# Designing a nanobody against a lipocalin-like domain

The site considered here, on a lipocalin-like domain-containing protein from Flaviaesturariibacter, posed a mixed chemical problem. Its strands and loops placed aspartates alongside aromatic and neutral polar side chains. Burying a carboxylate costs hydration that must be repaid by a polar partner, whereas an aromatic ring is best served by close packing.

Target sequence: MRHSFLYRTTLLALLMGLGFSCKKSDATEGPVNVGGYLESGNWRVSSFRDSGQDETAHFSGYTFTFAANGAVVATNTVTTATGYWGSGIDDGVSKVHLFFQTPPDFQDLNDDWDVRNASVTRIELADSSGGGSGVDVLVLERD

Starting nanobody (VHH): QVQLQESGGGLVQAGGSLRLSCAASGNISEIKTMGWYRQAPGKEREFVAAIFRSGFTVYADSVKGRFTISRDNAKNTVYLQMNSLKPEDTAVYYCASRPLGYWGQGTQVTVSS

Folding the sequences together gives this model.
């Protein structure tokens, strides 16, 4: 399996990067599997609303790294939380799954999240349950 | 309201296998994950395995490679196949669903040496 030959062979197709100046890819196309975005950088929680409460501050200072093998690690200068993640498309909806056991505040992130908007720098996730149980939102931004 | 009913527990020799079932009924459309927890006498309840509505699975390190969680969507039933059982797997096994935190009544698994 070759992992890098594709880009080496297309260098001459360089269109003058300027011509593209495209900002972000789009949330307007069909569902995007956001796993590649998550794997390609470090992320922070920029907003988290859980059961009507803003809990963003619980994750202040944590940097999240999403590994291709399904591990996710969140660390600040003192504590490291480890968990599992995955992404995929289910019935036309792009999804991200998170599962942490410790520390307790991280269990609030555990869910099978719907991707509402996504770009290489920002992913907005929402709880797919709907109904009267309230709407949870988790926004991840790339560092 | 969700009801969870476990079955399949019992007595088994070390090295043997058991398959647990958890049937969910009621307002099951709100369930995001179903899974298994266990509690041995004198110990805190601990996580065993979970399966998300999308099919993604998670396992505790102590059971990886020996236990398999699976789901039959048509029957709203989750299964835990437990292979290579050890005496330390002896516990009451509880089915649980999230986010609402419903629990079954538990089923005893006893692994004799």
């Amino acid at each position: 399996m070759r992992h890098s030959f594709l880009y080496r062979t297309t260098l001459l197709a360089l269109l003058m990067g300027l011509g593209f100046s495209c900002k972000k890819s789009d949330a307007t196309e069909g569902p995007v599997n956001v796993g590649g975005y998550l794997e390609s950088g470090n992320w922070r929680v920029s907003s988290f609303r859980d059961s009507g409460q803003d809990e963003t501050a619980h994750f202040s200072g944590y940097t999240f790294t999403f590994a291709a093998n399904g591990a996710v690690v969140a660390t600040n200068t003192v504590t490291t939380a480890t968990g599992y993640w995955g992404s995929g498309i289910d019935d036309g909806v792009s999804k991200v799954h998170l599962f942490f056991q410790t520390p307790p505040d991280f269990q609030d992130l555990n869910d099978d999240w719907d991707v509402r908007n996504a770009s290489v720098t920002r992913i907005e996730l929402a709880d797919s349950s709907g109904g009267g149980s309230g709407v949870d939102v988790l926004v991840l931004e790339r560092d | 309201q969700v009801q969870l009913q476990e079955s399949g527990g019992g007595l088994v020799q070390a090295g043997g296998s058991l398959r647990l079932s958890c049937a969910a009924s009621g307002n099951i459309s709100e369930i995001k994950t179903m899974g298994w927890y266990r509690q041995a006498p004198g110990k805190e309840r601990e996580f065993v395995a979970a399966i998300f509505r999308s099919g993604f699975t998670v396992y505790a390190d102590s059971v990886k490679g020996r236990f398999t969680i699976s789901r039959d969507n048509a029957k709203n039933t989750v299964y835990l196949q437990m292979n290579s059982l050890k005496p330390e797997d002896t516990a009451v096994y509880y089915c649980a669903s999230r986010p609402l935190g419903y629990w079954g009544q538990g089923t005893q698994v006893t692994v004799s040496s």

All structures and binding outcomes came from computation, and nothing was measured. Residues are numbered sequentially along each chain, without an antibody numbering scheme.

Each step made one edit to the reference, meaning the best design so far. The first reference was the starting nanobody, which could not be placed on the target with confidence.

## Step 1: K32Y

With the reference as the baseline, K32Y in the binder's CDR1 lowered predicted affinity. The edit traded a flexible, positively charged side chain for a neutral aromatic one. Neither version docked reliably, so no particular lost contact could be blamed, and lysine stayed.

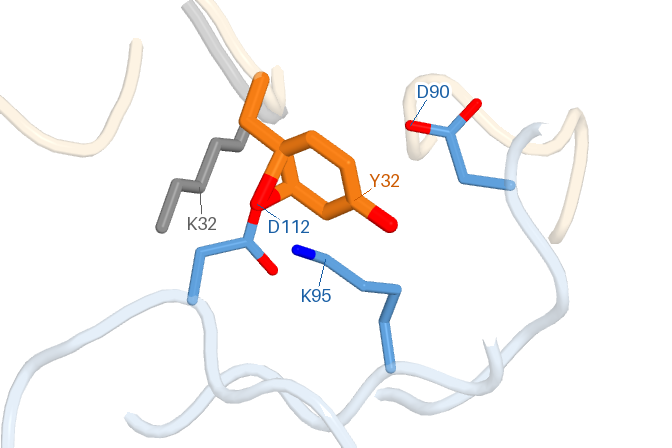
K32Y near target D90, K95 and D112, with the old binder laid onto the new pose, the old side chain gray, the new one orange and target residues blue. Each close-up shows one of several predicted models, with close polar atoms joined by dashes; the text goes by what most predictions agree on, which may be fewer bonds.

## Step 2: R53K

Applied to the reference, R53K in CDR2 was predicted to be roughly binding-neutral. The positive charge survived the change from guanidinium to amine, which may explain the tolerance. The binder's placement remained uncertain, and arginine was retained.

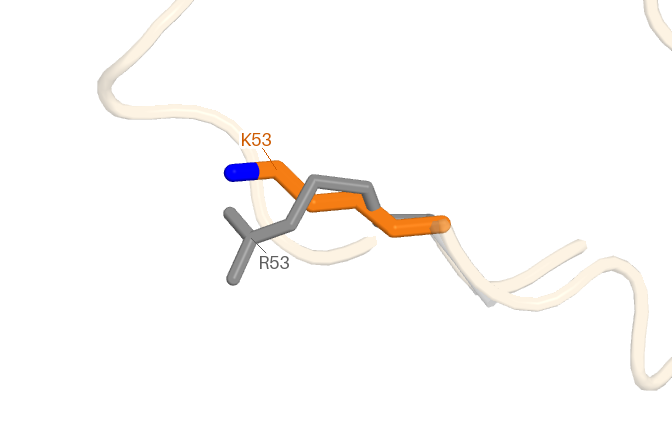
R53K, with the old binder laid onto the new pose and no target residue close enough to draw.

## Step 3: K32R

Once K32R was introduced, the modelled interaction persisted essentially unaltered. Unlike tyrosine, arginine preserved the charge at this CDR1 position, a plausible asset against an aspartate-rich surface. No dependable contacts were available to confirm that reading, and the reference stood.

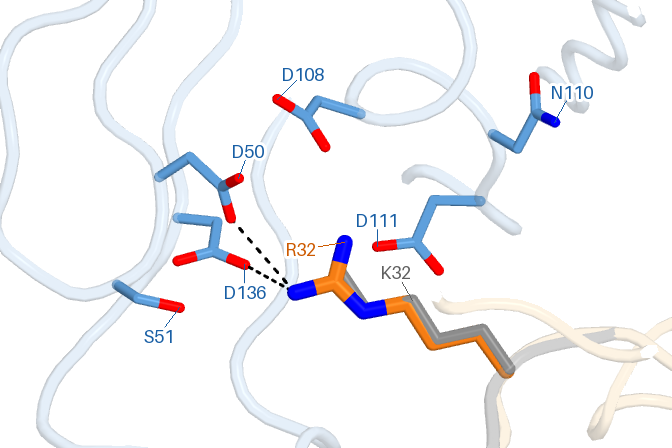
K32R near target D50, N110, D111 and D136, with the old binder laid onto the new pose.

## Step 4: K32G

K32G seemed to diminish predicted affinity. Glycine removed the whole side chain and gave CDR1 more backbone freedom. With the binding mode unresolved, the effects of lost charge and added flexibility could not be separated. The edit was dropped.

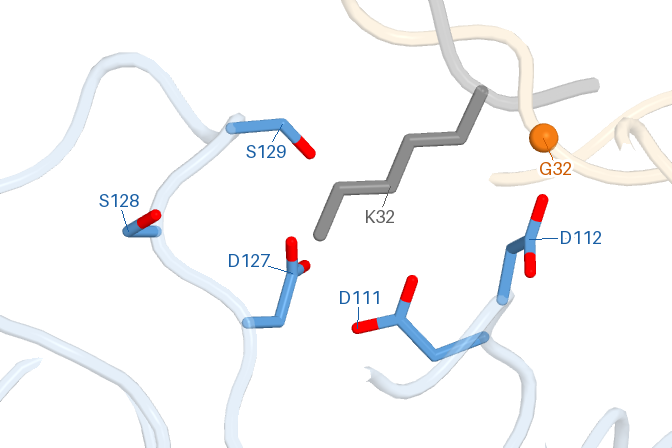
K32G with target D111, D112, D127 and S129.

## Step 5: K32F

Under the K32F variant, interaction with the target was predicted to be disfavored. Phenylalanine supplied bulk without charge, much as tyrosine had, so the earlier loss was unlikely to reflect the tyrosine hydroxyl alone. The pose stayed uncertain, and the edit was discarded.

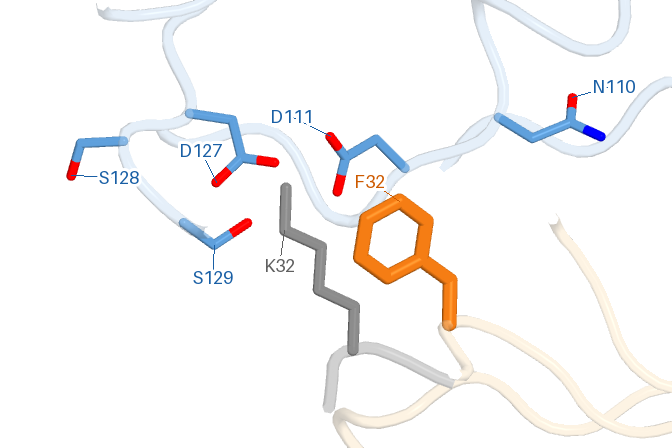
K32F with target N110, D111, D127 and S129.

## Step 6: K32H

Relative to the reference, K32H lowered computed affinity. Histidine can form hydrogen bonds, but it is shorter than lysine and mostly uncharged at neutral pH. Polarity alone apparently did not suffice, although there was no reliable complex to inspect. Lysine was kept.

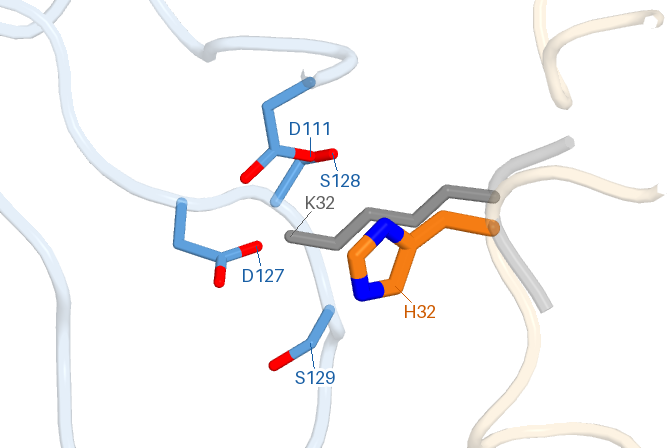
K32H with target D111, D127, S128 and S129.

## Step 7: F52R

Applied to the reference, F52R in CDR2 disfavored binding in the predictions. A long cation replaced an aromatic ring next to the binder's R53, and neither design had a settled orientation. Extra positive charge was apparently not useful everywhere, even against an acidic site. The reference was unchanged.

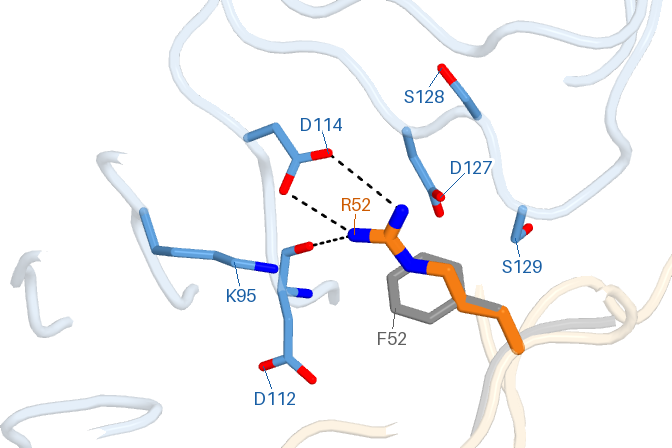
F52R near target K95, D112, D114 and D127, with the old binder laid onto the new pose.

## Step 8: S54N

Once S54N was introduced in CDR2, the predicted interaction weakened. A small hydroxyl gave way to a larger amide, which might have fitted less well despite being polar. No trustworthy contacts before or after the edit could test this idea, and serine stayed.

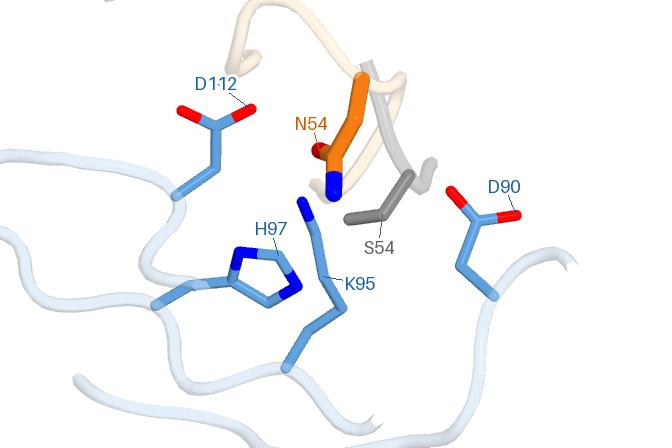
S54N with target D90, K95, H97 and D112.

## Step 9: Y59L

Y59L, at the end of CDR2, seemed to leave predicted affinity intact. Losing both the ring and its hydroxyl made little difference, though tolerance in a binder that was still not reliably docked said little about this residue's role. The edit was not carried forward.

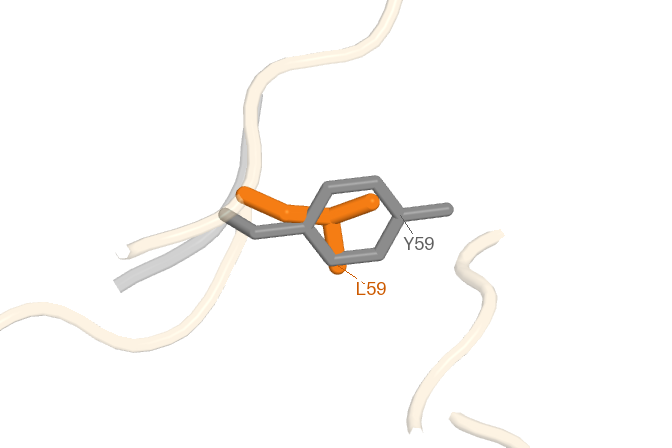
Y59L, with no target residue close enough to draw.

## Step 10: K32L

Under the K32L variant, modelled binding was disfavored. Leucine offered aliphatic carbon, as the stem of lysine does, but no terminal amine. The pose was again ambiguous, yet the comparison suggested that hydrophobic packing could not stand in for charge. The edit was set aside.

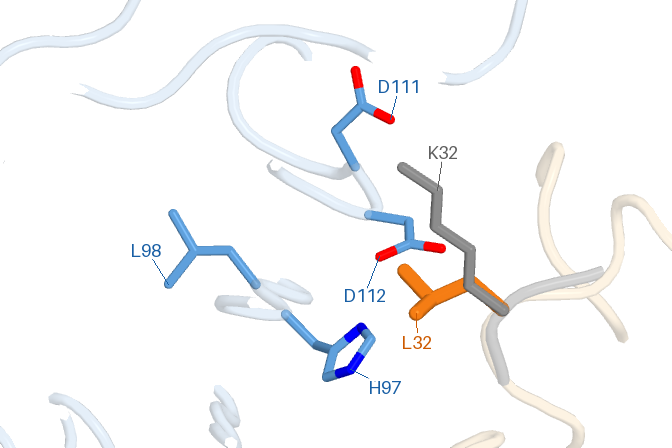
K32L near target H97, L98, D111 and D112, with the old binder laid onto the new pose.

## Step 11: F52K

With the reference as the baseline, F52K lowered expected affinity. Lysine thus behaved like arginine at this CDR2 position, suggesting that a long, positive side chain was unsuitable. Without a credible docking geometry, length and charge could not be told apart. Phenylalanine remained.

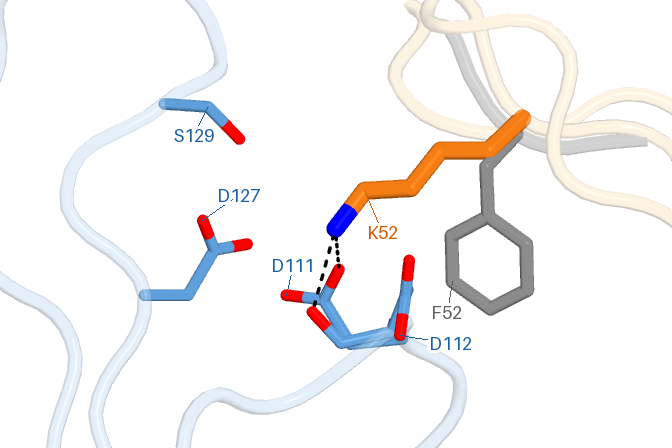
F52K near target D111, D112, D127 and S129, with the old binder laid onto the new pose.

## Step 12: F56H

Applied to the reference, F56H in CDR2 was approximately binding-neutral in the model. Histidine kept a flat ring while adding polarity, so ring shape may have been enough. Neither version yielded dependable contacts, and the edit was not adopted.

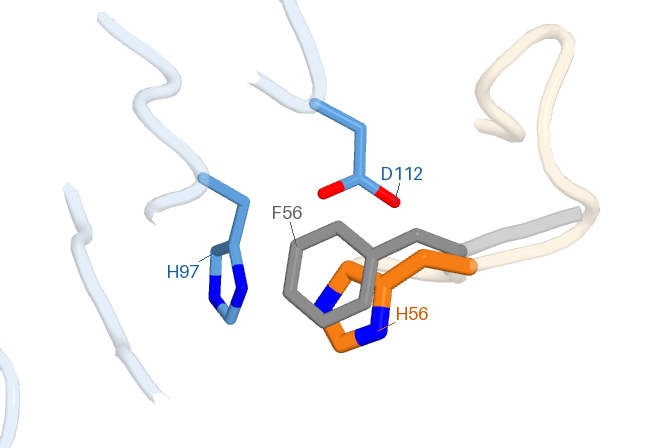
F56H near target H97 and D112, with the old binder laid onto the new pose.

## Step 13: K32E

Once K32E was introduced, the computed interaction weakened. Reversing the charge could have caused repulsion from the target's aspartates, although the pose was too uncertain to show it. Lysine stayed, and the series suggested a simple rule: of the replacements at binder position 32, only positively charged arginine matched it.

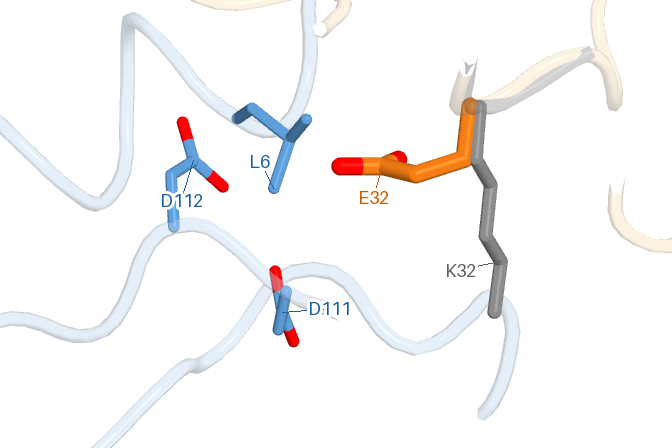
K32E near target L6, D111 and D112, with the old binder laid onto the new pose.

## Step 14: F52N

F52N seemed to enhance predicted affinity greatly. With phenylalanine, the binder had lacked a well-defined position. With asparagine it docked convincingly, and the new side chain formed a hydrogen bond with H97 on a target strand.

A short, neutral amide can donate or accept a hydrogen bond, which suits a histidine partner. Phenylalanine offered no comparable group, and arginine and lysine were much longer and charged. Asparagine therefore probably combined suitable size and polarity, though the gain may have reflected the settling of the whole interface as well as that bond. This design became the reference.

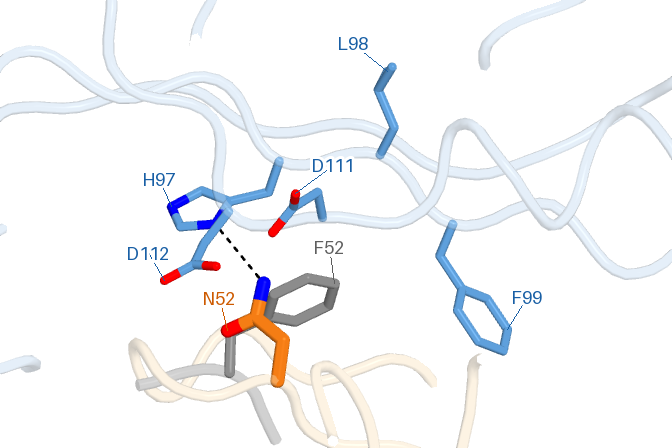
F52N with target H97, L98, F99, D111 and D112.

## Step 15: S54T

Under the S54T variant, predicted binding was strongly disfavored. In the reference, which now carried N52, the binder's S54 in CDR2 lay against target D112 and formed a hydrogen bond with it. With threonine, the complex no longer had a reliable pose.

Threonine kept the hydroxyl but added a branching methyl group, which may have crowded the contact or distorted the loop. The earlier loss with asparagine, although in a different background, was also consistent with limited room. The reference kept S54.

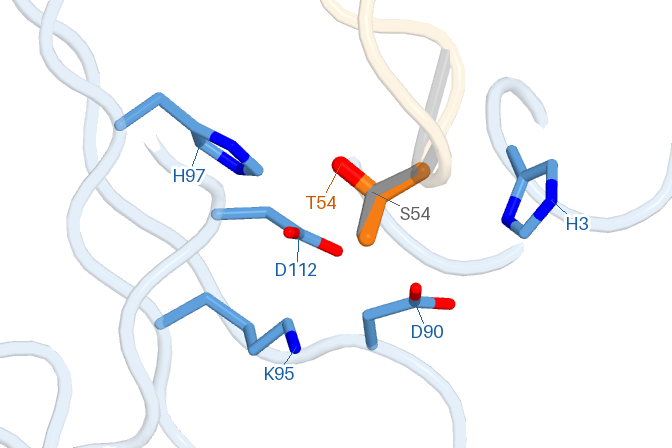
S54T near target D90, K95, H97 and D112, with the variant laid onto the earlier design's pose.

## Step 16: P99N

With the reference as the baseline, P99N in CDR3 raised predicted affinity. The binder's proline had made no consistent contact with the target, while asparagine only grazed Q107 in a target helix. So slight a contact did not explain the gain. Removing the proline ring may have let CDR3 adopt a more suitable shape, but this remained conjecture. The edit was kept.

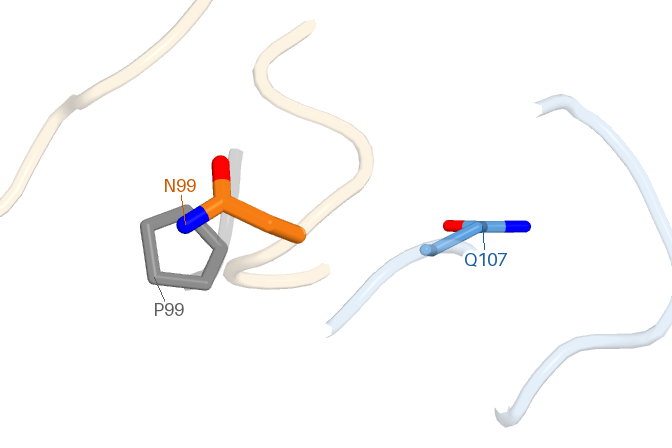
P99N with target Q107.

## The resulting design

The best design carried F52N and P99N. It had a confidently modelled interface and was predicted to bind far better than the starting nanobody.

Final sequence: QVQLQESGGGLVQAGGSLRLSCAASGNISEIKTMGWYRQAPGKEREFVAAINRSGFTVYADSVKGRFTISRDNAKNTVYLQMNSLKPEDTAVYYCASRNLGYWGQGTQVTVSS

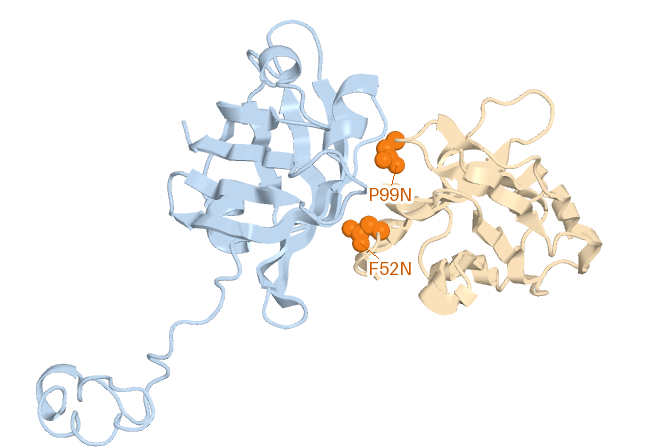
The whole final complex, with the target pale blue, the binder pale orange and the side chains that differ from the start shown as orange spheres.

## What this target wants from a binder

The predictions favored positive side chains at binder positions 32 and 53, facing the aspartates. In the final model, the binder's K32 lay against target D111 and formed salt bridges with D111, D127 and D136. Its R53 formed salt bridges with target D111, D112 and D127, rested against D112 and hydrogen-bonded to S129. Lysine and arginine appeared interchangeable at both positions, though only the starting background was tested.

Next to R53, the predictions favored small, neutral polar residues: binder N52 to hydrogen-bond with target H97, and binder S54 with target D112. They also preferred asparagine to proline at binder position 99, for reasons the contacts left open.

The target's aromatic strands were covered by packing. Binder T33, F47, A50 and V58 met target F99, with V58 also reaching Y84, while binder F56 lay against target W85, G86 and H97. Target Q101 touched the binder's framework residue F47 and formed a hydrogen bond with its Y37. Of these binder positions only 56 was varied, so their ideal side chains remained unknown.

The predictions argued against neutral or acidic residues at binder position 32, long cations or the original phenylalanine at 52, and enlarging the serine at 54, even by a methyl group.